A proline, set in a loop between an aspartate and an alanine, marks this site on a PadR N-terminal domain-containing transcription regulator from Actinoplanes toevensis. The binder is a nanobody, and both chains are numbered sequentially, without an antibody numbering scheme.

Target sequence: MQAVLRVLLDAYRVDPAREVYGLQLCERLGLGFGTVYRILARLHDQAGWVNKRVETPDAAGAGRATRIYYRLTDEGAESARLALAEAAASPAG

Starting nanobody: QVQLVESGGGLVQAGGSLRLSCAASGITSLIRYMGWYRQAPGKERELVAGITTRNGRTYYADSVKGRFTISRDNAKNTVYLQMNSLKPEDTAVYYCAALLNSRNSYTYWGQGTQVTVSS

In silico complex, binder last:
Amino acid sequence: MQAVLRVLLDAYRVDPAREVYGLQLCERLGLGFGTVYRILARLHDQAGWVNKRVETPDAAGAGRATRIYYRLTDEGAESARLALAEAAASPAG
Amino acid sequence: QVQLVESGGGLVQAGGSLRLSCAASGITSLIRYMGWYRQAPGKERELVAGITTRNGRTYYADSVKGRFTISRDNAKNTVYLQMNSLKPEDTAVYYCAALLNSRNSYTYWGQGTQVTVSS
């Protein structure tokens, strides 16, 4: 959870228009797609901290899978900031 | 749906100034962010400056800090980019972009305005 939030928040802080997709997170964090997908689904469906955009087939081009892009909402960025700050202030646990 | 119209581009000598404008129309009450991006030939489109609607937080590329200023006229749904101390390296097509506060994550783009800085 926290590592994914860090990547999303860092992108938001540089450029609110910047997007991230699931495979990018897998490669960057060394996490399996199933793990990353479950985290993104929780952030989108339950928390409402991210919005998602399904890439159009034309944009995907020949030979690669359609990507799903994510970025934090303004409310999600504030919530992610607070969650990461709370985790940093607490001993493991 | 939002439409963005840029204006204010042109040819200017190095050291000069230009002011770009981007007027938004359509469902403008949902706009949460507007920004300026630029693309020079053979390069990727890059952030220049941006501003959020809610708290007015500004964003700047390192290459323009101290020279460019973004501002917003909330009453007219218009953002401005004041560009001072222009350099030939600032030569690019400048695009306005907007994000909406909606579940869909699309970025809306203007058609762009050319800025050319001659030495």
């Amino acid at each position: 959870m926290q590592a994914v939030l860090r990547v999303l928040l860092d992108a938001y802080r540089v450029d609110p228009a910047r997007e991230v997709y699931g495979l990018q997170l897998c490669e960057r964090l060394g996490l399996g797609f199933g793990t990353v997908y479950r985290i993104l689904a929780r952030l989108h469906d339950q928390a409402g901290w991210v919005n998602k955009r399904v890439e159009t087939p034309d944009a995907a081009g020949a030979g690669r899978a359609t990507r799903i892009y994510y970025r934090l909402t303004d409310e999600g960025a504030e919530s992610a900031r607070l969650a990461l700050a709370e985790a940093a202030a607490s001993p493991a646990g | 749906q939002v439409q963005l119209v840029e204006s204010g581009g042109g040819l200017v000598q190095a050291g000069g100034s230009l002011r770009l404008s981007c007027a938004a129309s359509g469902i403008t009450s949902l706009i949460r962010y507007m920004g300026w991006y630029r693309q020079a030939p053979g390069k990727e489109r890059e952030l220049v400056a941006g501003i959020t609607t809610r708290n007015g937080r500004t964003y700047y590329a390192d290459s323009v800090k101290g020279r460019f200023t973004i501002s917003r006229d909330n009453a007219k749904n218009t953002v401005y980019l004041q560009m001072n101390s222009l350099k030939p390296e600032d030569t690019a097509v400048y695009y306005c972009a907007a994000l909406l506060n909606s579940r869909n994550s699309y970025t809306y783009w203007g058609q762009g305005t050319q800025v050319t800085v001659s030495s």

All structures and changes in binding described here are computational predictions, not experimental observations.

At the start, the target's proline, P16, lies against binder residues Y33 in CDR1, Y59 in CDR2 and L99 in CDR3. Its neighbor D15 meets the framework residues Y37 and L47. Further along CDR3, the binder reaches the target's strand residues N51, K52 and R71, while R32 in CDR1 pairs with the target's D74.

## Round 1: CDR1 and CDR2

With R32Y/Y33V/R54H, predicted affinity falls sharply. Binder R32 has a salt bridge to the target's D74, Y33 rests on P16, and R54 only grazes E75. The variant gives up both the charge pair and the ring against the proline. It cannot be placed reliably on the target, and no single change can be blamed.

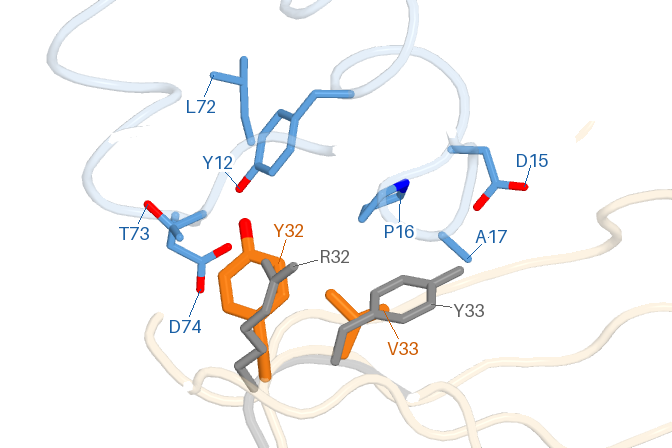
R32Y and Y33V laid onto the earlier pose near P16 and D74, with old side chains gray, new ones orange and target residues blue. In every panel, a dashed line is a polar contact in that particular model; the text counts only contacts that most of the models share.

## Round 2: Positions 32, 102 and 106

R32I/S102H/Y106W is predicted to impair binding severely. Isoleucine cannot form the salt bridge to D74. In CDR3, larger rings replace S102, whose backbone hydrogen-bonds to the target's N51, and Y106, which brushes R71. Crowding is possible, but the modelled complex is too uncertain to show it.

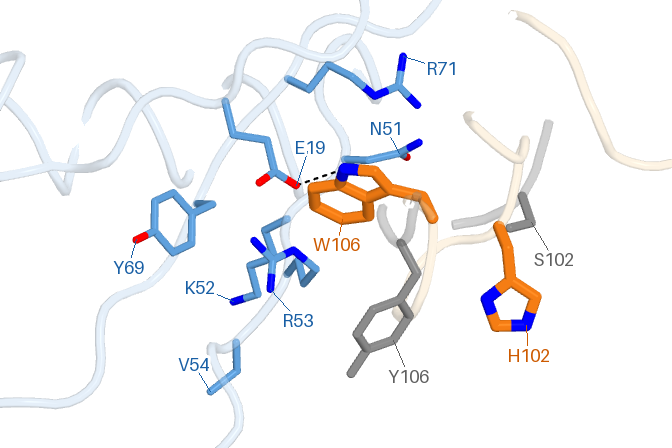
Y106W and S102H near target residues N51, R53 and R71.

## Round 3: Positions 30, 103 and 106

Predicted affinity falls with L30G/R103N/Y106E. Binder position 30 has no steady target contact before or after, and the two CDR3 positions touch only lightly. The clearer losses are elsewhere: L99 leaves the target's P16, S102 loses its bond to N51, and S105 leaves K52. This suggests that the changes shift CDR3 as a whole.

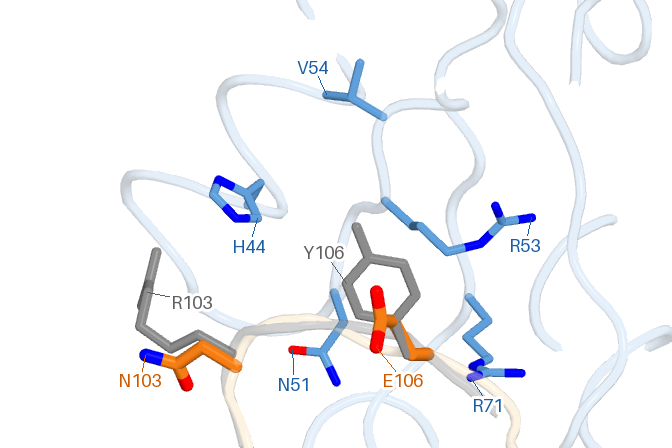
Y106E and R103N near target residues H44, N51, R53 and R71.

## Round 4: Three arginines

R32Q/R54Y/R57E brings a large fall in predicted affinity. Besides removing the salt bridge to D74, it alters two CDR2 residues that skim the target's E75 and R13. The binder loses considerable positive charge near an acidic patch, which may matter, although no dependable pose emerges to support that idea.

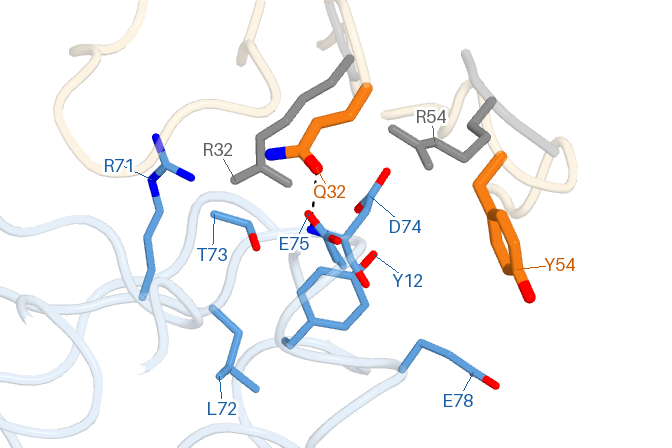
R32Q and R54Y near target residues R71, D74 and E75.

## Round 5: Position 33

Y33L alone is predicted to impair binding greatly. The binder's tyrosine lies against the target's P16, and with leucine the complex becomes uncertain. Aromatic faces pack well on proline rings, so the likely lesson is that a branched hydrophobic side chain is a poor substitute here, consistent with the valine of round 1.

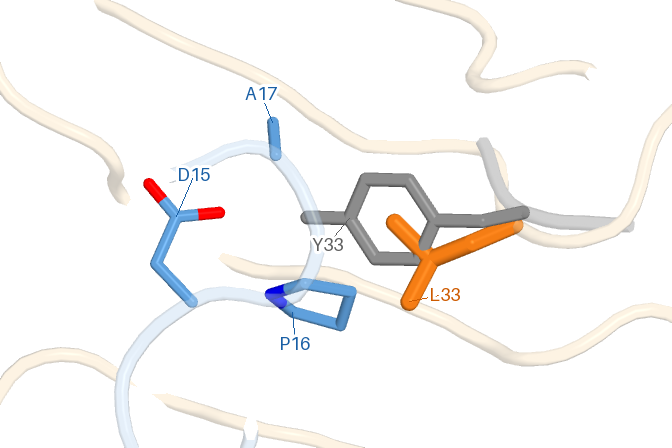
Y33L laid onto the earlier pose beside target residues D15, P16 and A17.

## Round 6: Position 106

For Y106E, predicted affinity falls steeply. The binder's tyrosine makes only glancing contact with the target's R71, and glutamate might seem a good partner for arginine, yet no reliable complex results. The contacts explain neither this loss nor why the same change fares less badly with its companions in round 3.

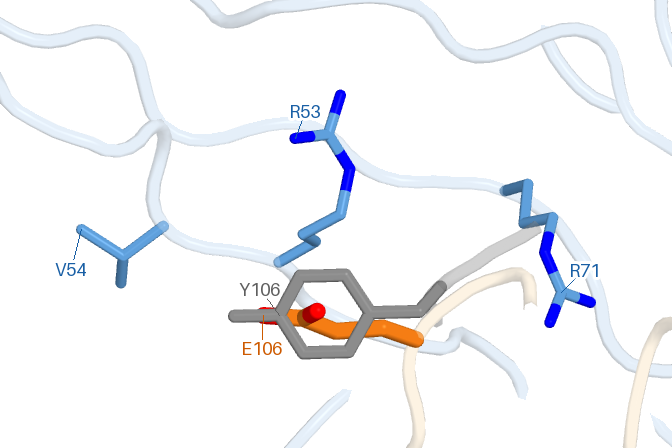
Y106E near target residues R53, V54 and R71.

## Round 7: One change in each CDR

R32M/Y59F/L99F is predicted to impair binding heavily. Methionine removes the charge facing the target's D74, phenylalanine at 59 removes a hydroxyl beside R13 and P16, and phenylalanine at 99 enlarges a residue nestled against P16, A17 and R71. The variant's placement is uncertain, and the three effects are entangled.

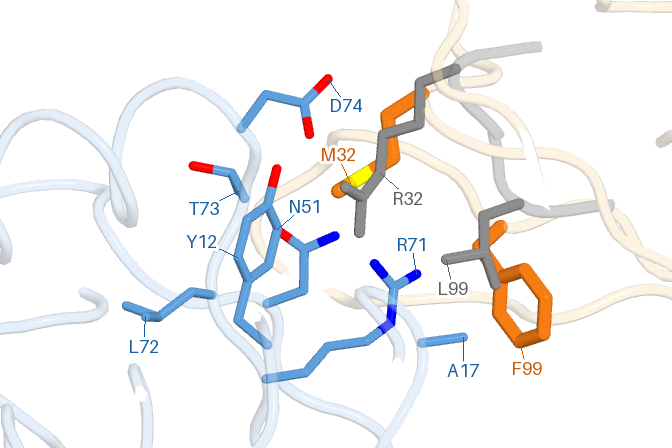
R32M and L99F near target residues A17, R71 and D74.

## Round 8: Position 99

Taken alone, L99F also makes predicted affinity fall sharply, with no trustworthy pose. The binder's leucine sits between the target's P16–A17 loop and R71, a space that probably cannot take a wider, rigid ring. This change could by itself account for round 7.

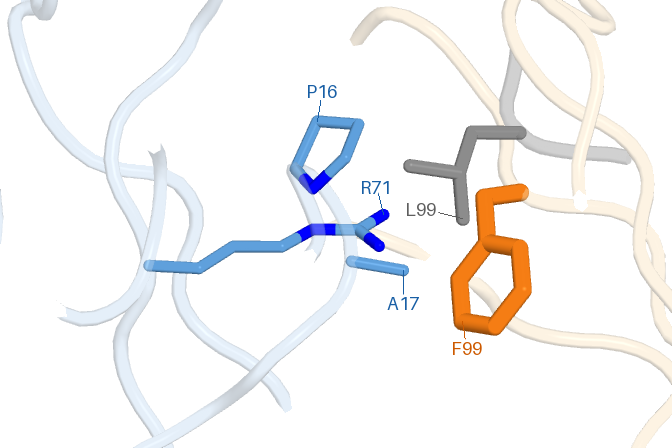
L99F beside target residues P16, A17 and R71.

## Round 9: Serine, asparagine and lysine

With R32S/S102N/Y106K, predicted affinity rises. Serine gives up the salt bridge to the target's D74, but also removes a positive charge from beside R71. Binder N102 keeps the backbone bond to N51, and K106 brushes R53. Nearby, R103 now packs and hydrogen-bonds against the target's H44, while S105 loses its packing on N51 and K52 and its backbone bond to R71.

The gain may come from this reseating of CDR3, though no one change can be credited. The salt bridge is evidently dispensable in this setting. All three changes enter the running best.

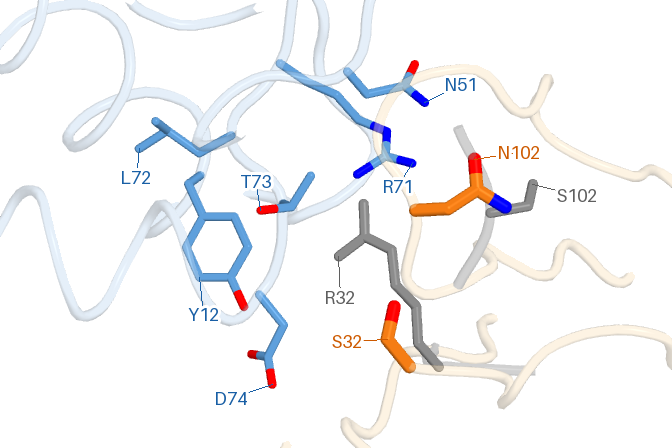
R32S and S102N near target residues N51, R71 and D74.

## Round 10: Position 105

S105R is predicted to impair binding severely. In the running best, the backbone of S105 hydrogen-bonds to the target's N51. Arginine could in principle keep that bond, but its long, positive side chain may fit poorly near R71. This remains an inference, since the variant finds no convincing placement.

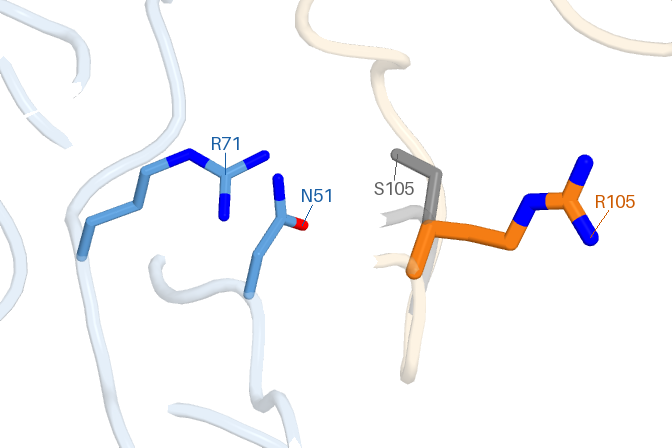
S105R beside target residues N51 and R71.

## Round 11: Positions 32, 105 and 107

Predicted affinity falls far with S32D/S105E/T107I, and the pose is unreliable. Aspartate brings like charge toward the target's D74, glutamate enlarges the serine beside N51, and isoleucine replaces a polar CDR3 residue grazing E19. If position 105 contributes, its failure with both charges would point to size as the problem.

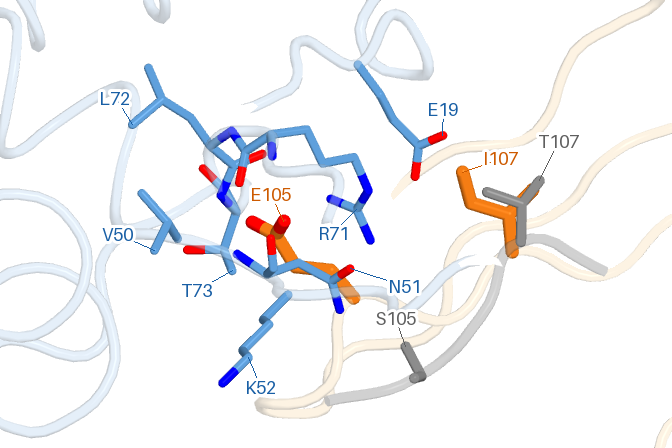
S105E and T107I laid onto the earlier pose near target residues E19, N51 and R71.

## Round 12: Positions 59, 99 and 106

Y59D/L99W/K106E causes a large fall in predicted affinity. The binder loses a ring against the target's R13 and P16, gains bulk where phenylalanine has already fared badly, and reverses a charge near R53. Any of these could contribute, and the complex is too poorly defined to separate them.

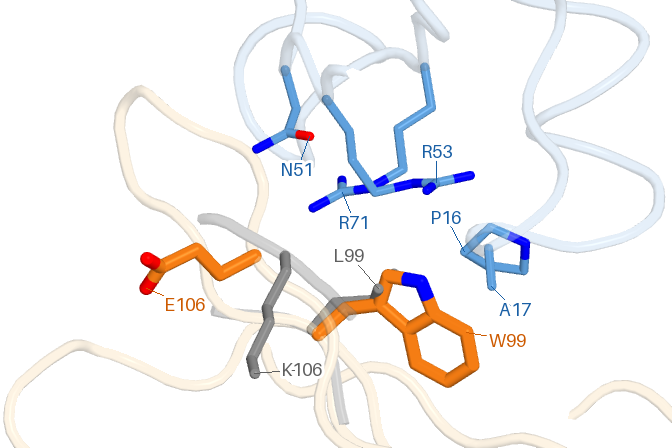
L99W and K106E laid onto the earlier pose near target residues P16, A17, R53 and R71.

## Round 13: Position 52

The single change T52D is predicted to impair binding greatly. This CDR2 threonine only skims the target's Y12, so its contacts do not explain why the pose becomes uncertain. Aspartate may disturb the loop's shape or place a charge where water cannot easily reach it.

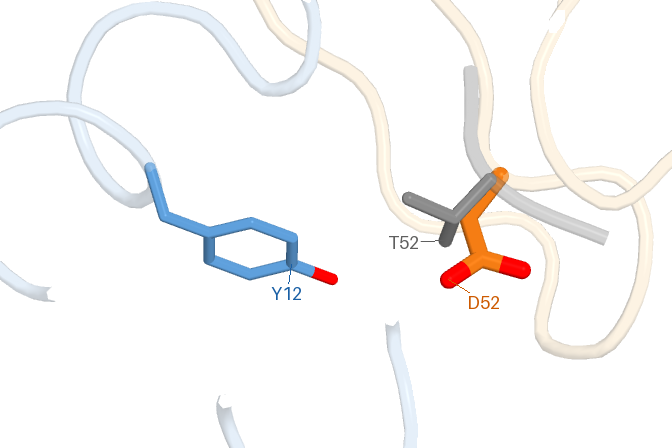
T52D beside target residue Y12.

## Round 14: Positions 54, 101 and 102

With R54N/N101Y/N102H, predicted affinity falls steeply. Binder R54 and N101 lie at the fringe of the target's acidic patch around D74, and N102 has a backbone bond to N51. Histidine at 102 appears in a second variant without a credible pose, but again its companions prevent a firm conclusion.

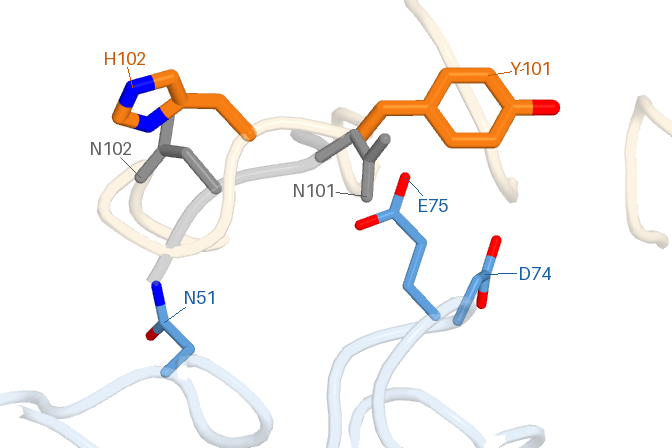
N102H and N101Y near target residues N51, D74 and E75.

## Round 15: Position 103

R103L is predicted to improve binding. The binder's arginine packs on the target's H44 and hydrogen-bonds to the backbones of H44 and D45. Leucine gives up these contacts and packs on G48, while keeping its own backbone bonds to H44 and K52. A backbone bond to N51 now comes from binder N104, and those from positions 102 and 103 disappear.

Glycine has no side chain, so it plausibly leaves a shallow surface that a compact hydrophobic group can cover. L103 joins the running best.

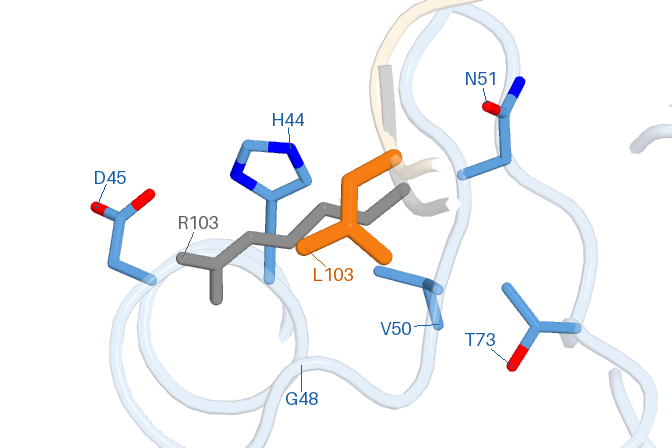
R103L near target residues H44, D45, G48 and N51.

## Round 16: Position 103 again

L103F makes predicted affinity fall sharply. The packing on the target's G48 and the backbone bonds to H44 and K52 all vanish, leaving this residue only a backbone bond to N51. The rigid ring apparently cannot settle where leucine does, so shape seems to matter as well as hydrophobicity.

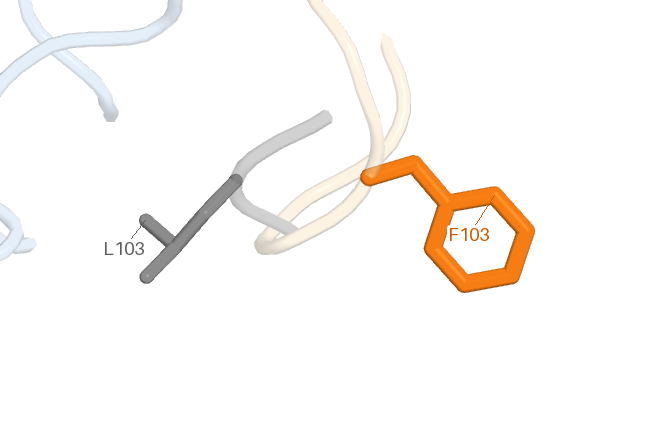
L103F with the old binder laid onto the new pose, where no target residue is close enough to be drawn.

## Round 17: Positions 54, 59 and 102

Predicted affinity rises with R54K/Y59W/N102T. Where binder Y59 packs on the target's R13 and P16, tryptophan packs on Y12 and P16 and hydrogen-bonds to the backbones of Y12 and R13. K54 and T102 touch only lightly, and S105 gains a hydrogen bond to N51.

Tryptophan's broad ring and NH donor offer a plausible explanation, although its contribution is not isolated. All three changes pass into the running best.

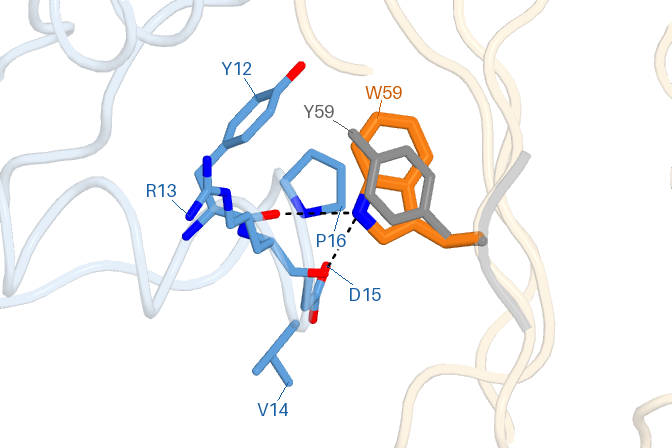
Y59W beside target residues Y12, R13 and P16.

## Round 18: Positions 54, 100 and 103

K54L/L100G/L103F is predicted to impair binding heavily, and leaves the pose in doubt. It removes a positive charge near the target's E75, puts flexible glycine in place of a CDR3 leucine brushing R71, and again replaces the leucine on G48. Judging by round 16, that last change may suffice.

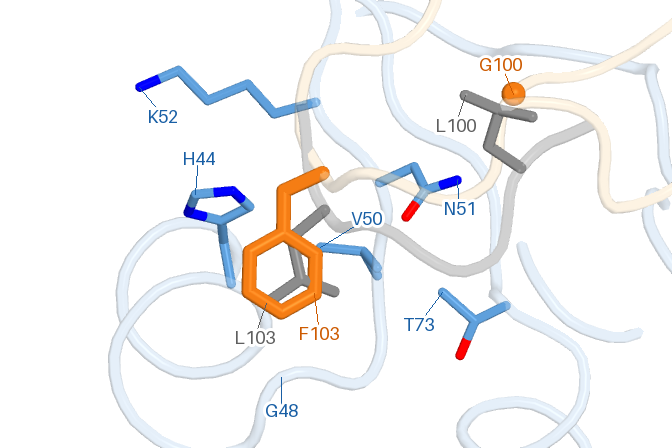
L103F and L100G near target residues H44, G48, N51 and K52.

## Round 19: Positions 32, 59 and 100

For S32R/W59F/L100Y, predicted affinity falls sharply. Binder R32 regains the salt bridge to the target's D74 and contacts N51 and T73, while T107 bonds to R71. However, R32 again sits near the positive R71, and binder R57 approaches the target's R13. F59 packs on Y12, R13 and P16 but lacks tryptophan's hydrogen bonds, and Y100 makes no lasting contact. Repulsion and lost bonds may together outweigh the gains.

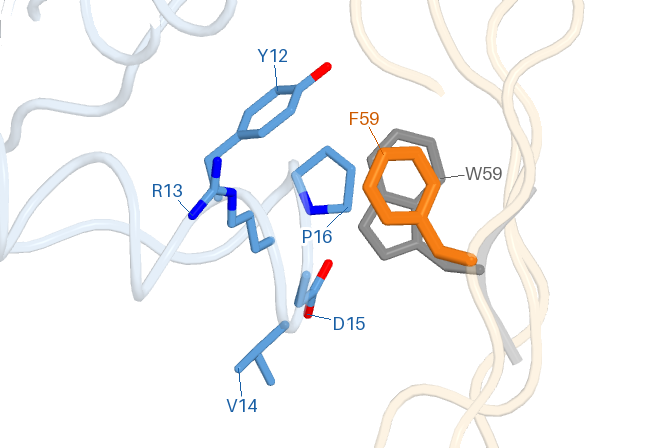
W59F beside target residues Y12, R13 and P16.

## What the target asks of a binder

The best design overall comes from round 17 and carries R32S/R54K/Y59W/S102T/R103L/Y106K. Its predicted affinity is far above that of the start, and its interface is modelled with confidence.

Final nanobody: QVQLVESGGGLVQAGGSLRLSCAASGITSLISYMGWYRQAPGKERELVAGITTKNGRTWYADSVKGRFTISRDNAKNTVYLQMNSLKPEDTAVYYCAALLNTLNSKTYWGQGTQVTVSS

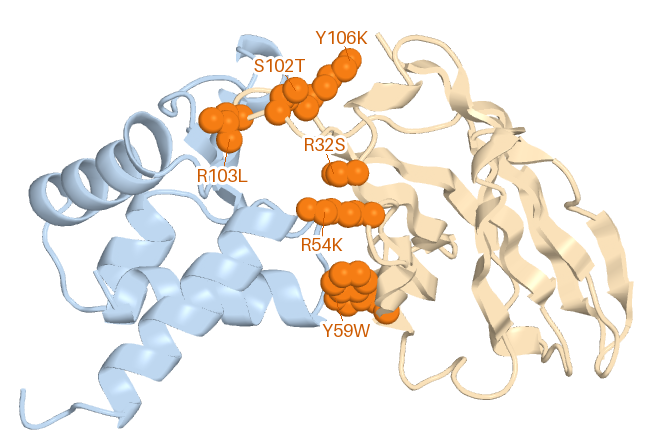
The final complex, with the target pale blue, the binder pale orange and side chains that differ from the start as orange spheres.

Around the target's P16, the predictions favor an aromatic residue at binder position 33 and leucine at 99. They also favor tryptophan at 59, which can both pack and bond to the backbone of Y12 and R13, though it was tested only alongside other changes. Framework Y37 and L47 hold the target's D15 and were never varied.

On the other side of the site, the predictions favor a CDR3 that hydrogen-bonds closely to the target's H44, N51 and K52. Leucine at 103 covers G48, N104 bonds to H44 and N51, and a small serine at 105 engages N51. A salt bridge from position 32 to D74 is not required.

The predictions argue against larger rings at 99 and 103, leucine at 33, arginine at 105, and acidic residues at 52 and 106. Those last two positions scarcely touch the target, so even the edge of this interface calls for care.